# Reshaping a nanobody against ENPP4

The starting design was a nanobody modelled against human ENPP4 (UniProt Q9Y6X5), with all three CDR loops touching the target.

Target sequence: LPPKLLLVSFDGFRADYLKNYEFPHLQNFIKEGVLVEHVKNVFITKTFPNHYSIVTGLYEESHGIVANSMYDAVTKKHFSDSNDKDPFWWNEAVPIWVTNQLQENRSSAAAMWPGTDVPIHDTISSYFMNYNSSVSFEERLNNITMWLNNSNPPVTFATLYWEEPDASGHKYGPEDKENMSRVLKKIDDLIGDLVQRLKMLGLWENLNVIITSDHGMTQCSQDRLINLDSCIDHSYYTLIDLSPVAAILPKINRTEVYNKLKNCSPHMNVYLKEDIPNRFYYQHNDRIQPIILVADEGWTIVLNESSQKLGDHGYDNSLPSMHPFLAAHGPAFHKGYKHSTINIVDIYPMMCHILGLKPHPNNGTFGHTKCLLVDQWCI

Starting design: EVQLVESGGGVVQPGRSLRLSCAASGFTFSRYAMHWVRQAPGKGLEWIGSIYHSGSTYYNPSLKSLVTISRDDSTNTLYLQMNSLRAEDTAIYYCARDYWGEARTSFFDYWGKGTLVTVSS

Predicted starting complex, target first:
């Protein structure tokens, strides 16, 4: 039988939460499997881009989901959380669930992972849930385990997405120990429920499980605001995305807009598209706007208003606060092994290897994850 | 201060049409995507649709043939036209302002107080 893989994301799970809070269930999972302490994610460090990078192995400029908010001036198409289902946005890459279910005698299942309720290259996950944030973790898990256990052709690749601790991280900030401890304890209980359910259904011994996240979270403050409206008249540009990476579509000469912005704040970098640092791999896509503004960690770009967020993400991907972790357990993985760092794009070729799939061209390096796998020699 | 005030609700007979308005103030209305959302008695929130700065509109597929969203940036007003009203369209109707940057949390940062529409004989 082909190997099976369940990929789980807890949105906004900052890597150092593992060191700073108690996770008895996740620690048991790690003890019998592997841990990658830091996953270097893609810039920008936002939800839609990084979830698609995990499942395609591509930088954002290559897979085309370059932010949580996008606008195409030619077609007048908009992309946002409330408007994410047009295949137009997703069709610049082939995610692993598509490749998987096109294999003979295989299907894919999904519970809320970004993009899995969209027909990408005319192919939608074989079993899926339409996104609905009110659906409980238990119901998502029930559907995934039912599909893993009862489907013909068999489900060999499944995804499961949960919105926490991202939502609470925005609300309280990562420095609020009392509230974040409560939230993270609940997440650990959900991980315990996941493992227990898989054991009770007889899936645990033969299923590979990856638990990861898309990004971390940093503390914000009302003392760290950048008022964009104080720097430039709003009539000179169209605002496509705001904070911490603003996407600016000029309505007048681009150089004039740049010059009005470049001295706006010492806590913000202003880039012409061609001047975006090469290390971001964030330049070669028409969806990246002609000017971007990148706030320093913990700073918020606002429009002459206060901010309600106490935590945020989207900052420079070199920042440890932006990094998630990866843990994995199953027949493909070593027991009790800890690894320091991988790139988030490395997850895709590793998953393809586990599933026996030929990866599409991608930015991941299989060698970075070899030490996690029992069938590979670790140098 | 950001304010959104809905109006135009009331009692209407089945099969009739109704237009709701949302007056916006305290912000540069033309920059923002705006949404209509409704809540029937004893039910959860149901997204109706949105309109963006470009004029582009998007609708809940189950309601698409029954509703039209428009905006007038010169008067800072958002509109919802509803046609062929049914008893099941009885709800409180809210307008809401979109906010950039967050995914997978239903985050509209400002809401109106709502206007009640009752469809009955």

Every structure and outcome here was predicted by a model, and none was measured. Residues are numbered sequentially along each chain, without an antibody scheme.

CDR3 supplied much of the interface. Its W100 lay against target L239, D241, L242 and L303, while R104 rested on aromatic rings and formed salt bridges with target D81 and D84. CDR2 gathered around target H78, and R31 in CDR1 paired with target D229.

## S50N and H53S

Judged against the starting design, these CDR2 swaps conferred essentially no change in predicted binding. N50 grazed target S82, while the short S53 lost the histidine's packing against target Y71, H78 and T238. That packing may therefore have been dispensable. The start remained the working design.

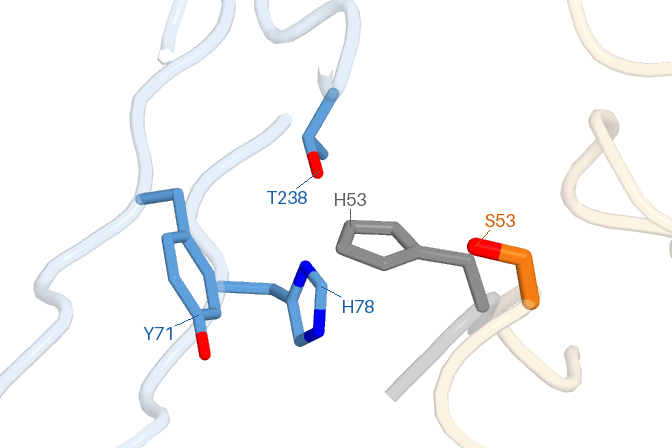
H53S near target Y71, H78 and T238, with the old side chain gray, the new one orange and target residues blue. Here and below, any dashes link polar atoms that lie close in one sampled model; some don't hold up in repeat predictions, and the text doesn't count them.

## H35Y and S50N

For this variant, the predicted result was a large loss of binding relative to the working design. In CDR1, H35 had only brushed target S82, whereas Y35 pressed against it and hydrogen-bonded to target S80 and S82. N50 lay nearby. The larger ring may have crowded this spot despite its new bonds, and both swaps were dropped.

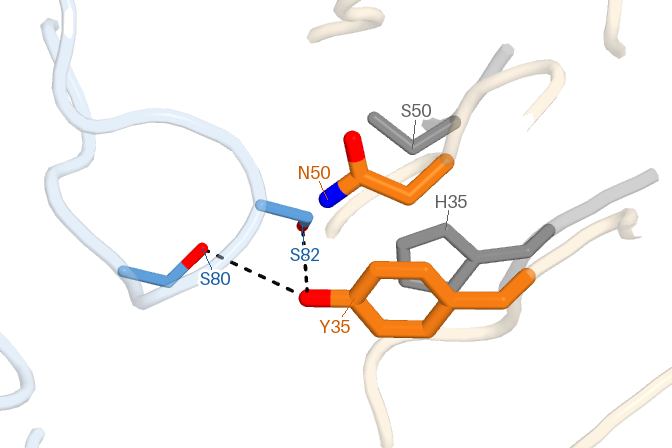
H35Y and S50N beside target S80 and S82.

## S50N and S106E

When it came to this pair, predicted binding got worse. N50 again grazed target S82. In CDR3, position 106 traded a faint contact with target D81 for equally faint ones with target H170 and K309, gaining no salt bridge. Such light contacts did not explain the loss, and neither swap was kept.

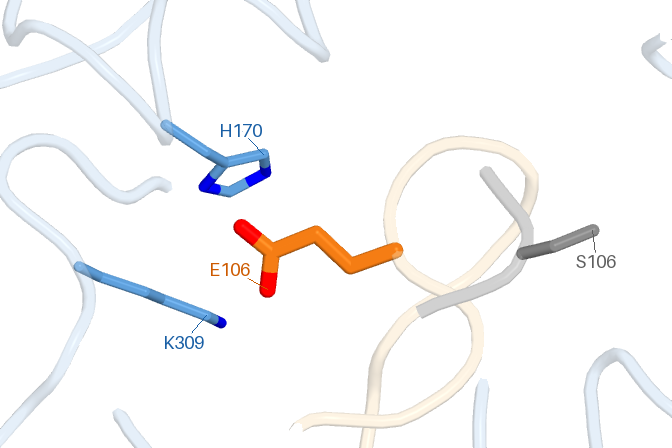
S106E near target H170 and K309, with the old binder overlaid on the new pose.

## S50E

Compared with the working design, S50E diminished predicted binding. Serine had lacked a steady partner, and glutamate reached target S82 with a hydrogen bond, but binder T28, H53 and S56 lost contacts. A negative charge may also have been unwelcome near target D81 and D84. Serine stayed.

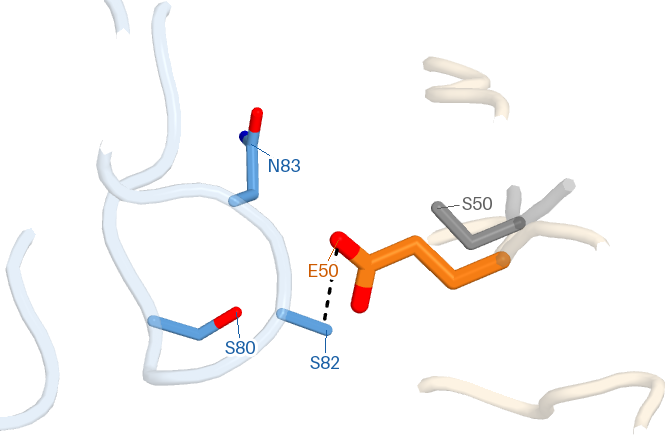
S50E beside target S80, S82 and N83.

## R31K and S50N

The computed result for this variant was a loss of binding. K31 still lay against target H234 and L303 and made backbone hydrogen bonds, but arginine's salt bridge to target D229 disappeared. Lysine kept the charge, so arginine's reach and forked tip may have mattered, although N50, skimming target S82, could also have contributed. The pair was discarded.

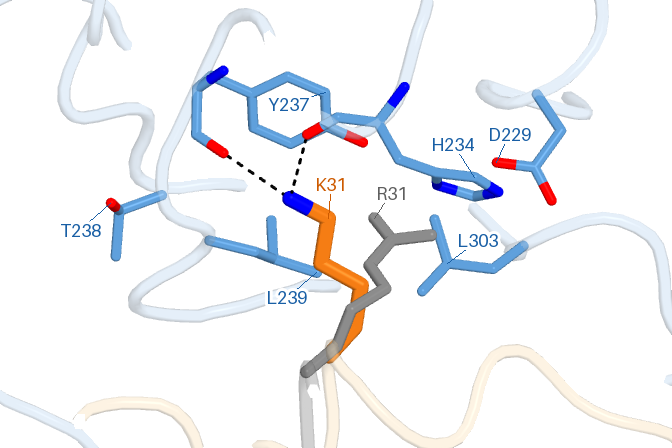
R31K among target D229, H234, Y237, T238, L239 and L303.

## S54D

With S54D, modelled binding got slightly better. This CDR2 position kept its hydrogen bond to target H78 and gave up packing against target Y71. A carboxylate plausibly made a better partner for histidine than a hydroxyl had. D54 entered the working design.

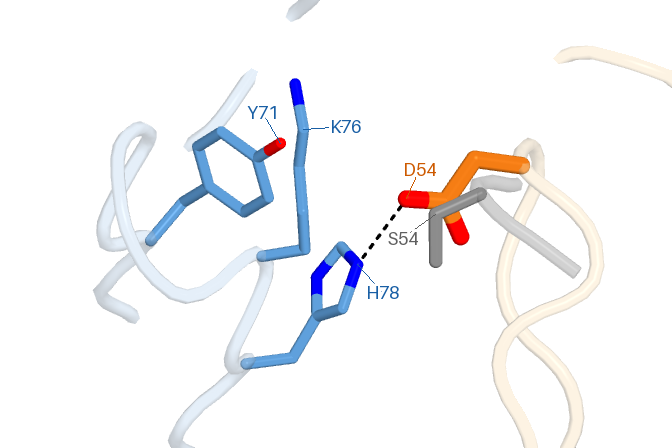
S54D near target Y71, K76 and H78.

## S50N, D54S and T105E

Judged against the new working design, these swaps weakened predicted binding. N50 hydrogen-bonded to target S82, and S54 to target H78. In CDR3, T105 had brushed target D81, while E105 lay against target A167 and close to target E163. Repulsion between the glutamates and the removal of D54 were both plausible costs. Nothing was carried forward.

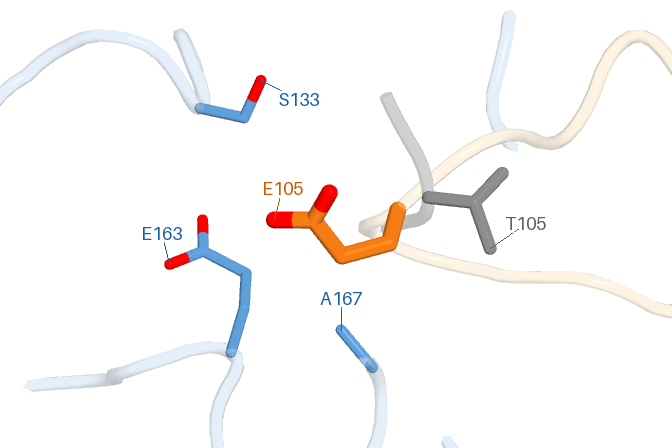
T105E near target S133, E163 and A167.

## S50N, Y52H and D54S

For this trio, the prediction was a loss of binding. H52 still packed against target H78 but lacked tyrosine's hydrogen bond to target S80. Binder S54 and Y58 both let go of target H78, suggesting a loosened CDR2 that N50's bond to target S82 could not offset. The working design stood.

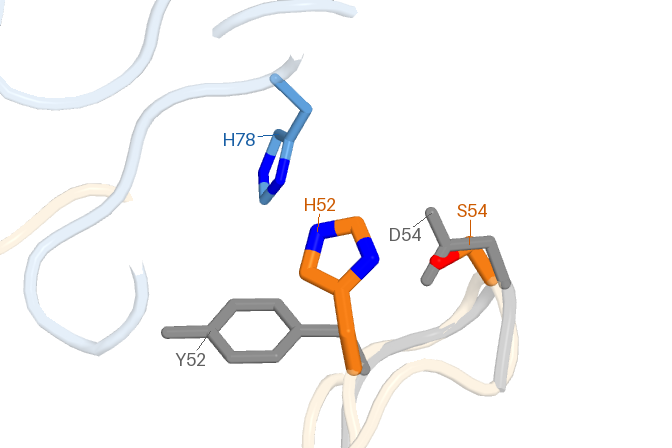
Y52H and D54S around target H78, with the old binder overlaid on the new pose.

## S30H, S50N, D54T, G55D and D98H

When these swaps came together, predicted binding got slightly better. H30 gained packing against target H234, N50 hydrogen-bonded to target N83, and T54 kept the bond to target H78 while leaning on it and on target Y71. D55 found no steady partner, and H98 only skimmed target S80 and S82. No single swap could be credited, and all five were carried forward.

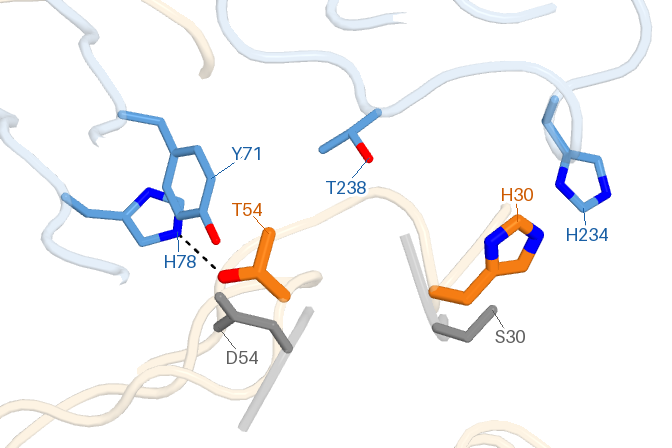
D54T and S30H with target Y71, H78, H234 and T238.

## H30S, T54D and F107A

Against the updated working design, this variant conferred improved predicted binding. Yet each swap shed packing: S30 against target H234, D54 against target Y71 and H78, and A107 against target D81. D54 retained the hydrogen bond to target H78. Elsewhere, binder W47, W100 and G101 regained contacts with target S82, L303 and D241, respectively. Less bulk may have let the loops settle, and this became the working design.

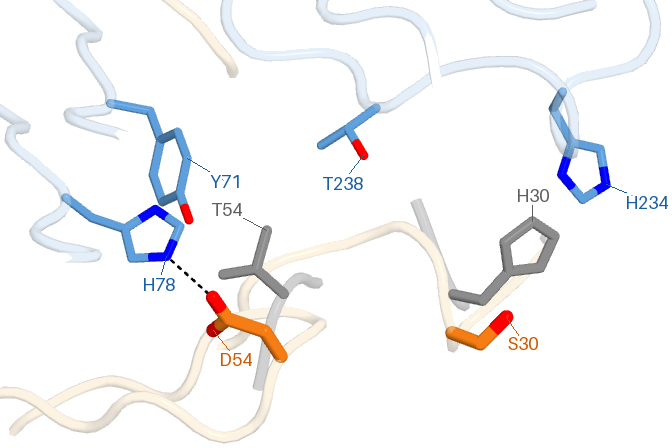
T54D and H30S with target Y71, H78, H234 and T238.

## D109W

For D109W, the predicted result was rough parity in binding with the working design. The CDR3 swap removed a like charge near target E305, but also a backbone hydrogen bond to target Q308, and the tryptophan made only glancing contacts. The effects may have cancelled. D109 stayed.

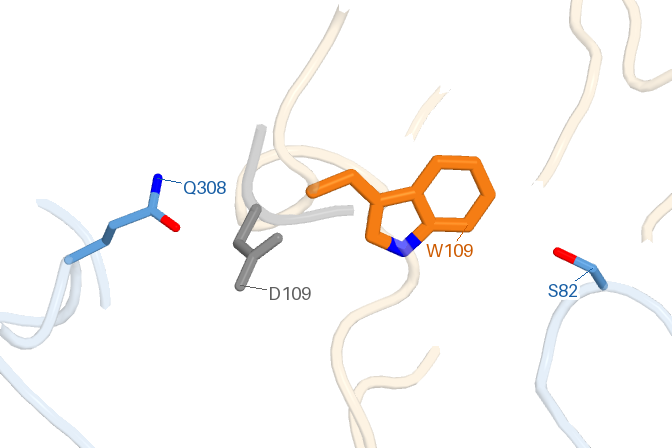
D109W near target S82 and Q308.

## S30D and Y99I

With this pair, modelled binding stayed about where it was. D30 scarcely reached target H234. In CDR3, I99 lost the tyrosine's packing against target K309, and binder E102 lost its salt bridge to target K46. The contacts did not explain why this cost so little, and neither swap was adopted.

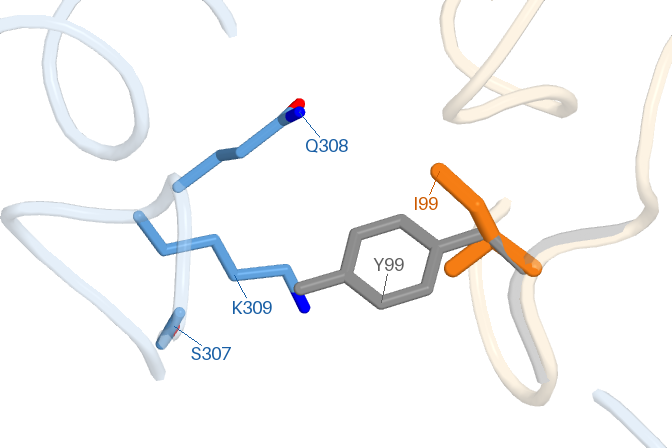
Y99I near target S307, Q308 and K309.

## Y99I and A103S

Relative to the working design, these CDR3 swaps diminished predicted binding. I99 again lacked a partner. A103 had nestled against target T47 and F48, whereas S103 left the ring and made only light contacts. Since Y99I had been tolerated alongside S30D, a hydroxyl in a spot suited to a methyl was the likelier cost. Both swaps were set aside.

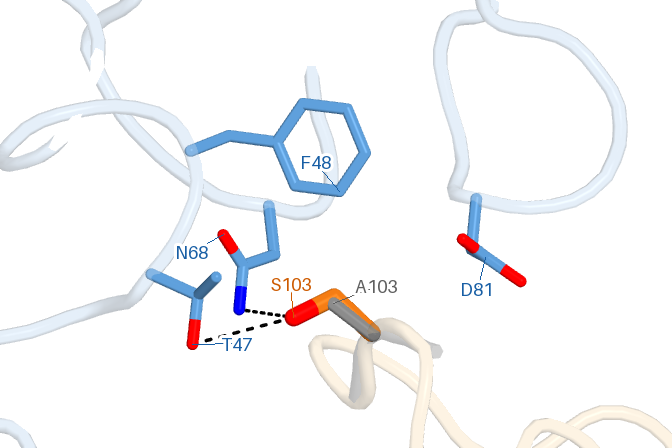
A103S among target T47, F48, N68 and D81.

## H98E and Y99I

The computed result here was a slight loss of binding. E98, like the histidine, merely brushed target S80. I99 again missed target K309, and binder N50 lost its bond to target N83. Added negative charge near target D81 may have contributed. The working design was unchanged.

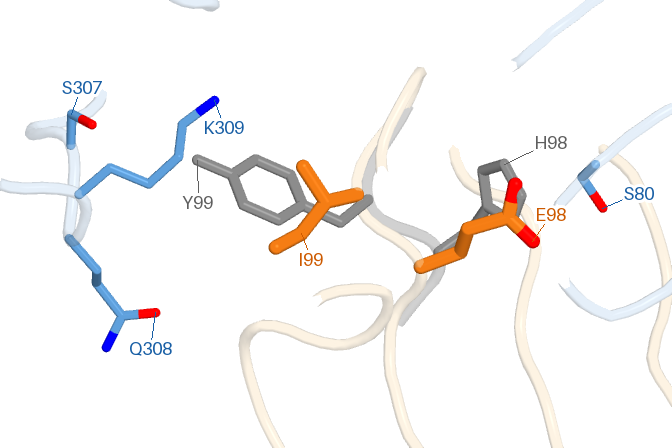
Y99I and H98E with target S80, S307, Q308 and K309.

## T28D, D54T and A107F

When it came to these swaps, predicted binding got worse. Position 28 grazed target H234 with either side chain. T54 and F107 recovered their earlier packing, while binder W47, W100 and G101 lost the contacts they had regained. This mirror image suggested that D54, A107 or both helped seat the binder. The variant was dropped.

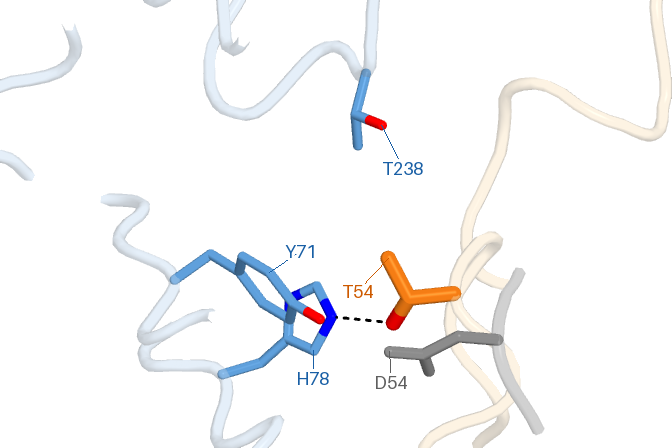
D54T beside target Y71, H78 and T238.

## What the target wanted from a binder

The best design came from the H30S, T54D and F107A variant. It differed from the start by S50N, S54D, G55D, D98H and F107A, and was predicted to bind far better, with a confidently modelled interface.

Final design: EVQLVESGGGVVQPGRSLRLSCAASGFTFSRYAMHWVRQAPGKGLEWIGNIYHDDSTYYNPSLKSLVTISRDDSTNTLYLQMNSLRAEDTAIYYCARHYWGEARTSAFDYWGKGTLVTVSS

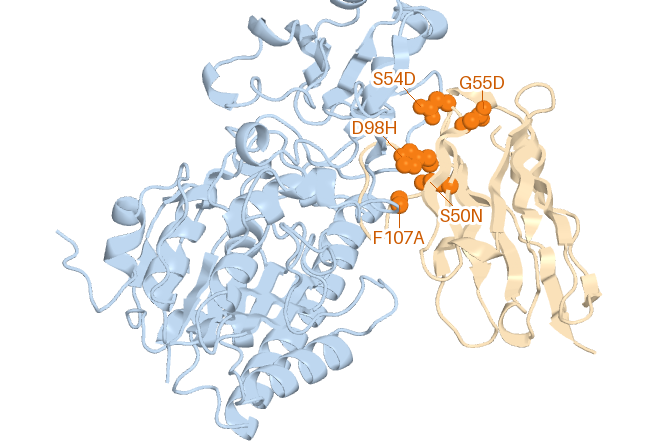
The final complex, with the target pale blue, the binder pale orange and side chains that differ from the start as orange spheres.

The predictions favored a CDR3 with a small nonpolar A103 against target T47 and F48. Around it, aromatic W100 covered the target's leucines, G101 offered backbone hydrogen bonds, and R97, E102 and R104 met opposite charges, although none of these five was varied.

In the other loops, they favored arginine at 31 for target D229, and Y52, Y58 and an aspartate at 54 around target H78. Neutral N50 and small A107 belonged to the favored combination but were never tested alone.

The predictions argued against glutamate at 50 and, less directly, against glutamate at 105 or 106, tyrosine at 35 and serine at 103. Extra contacts alone were a poor guide to predicted binding.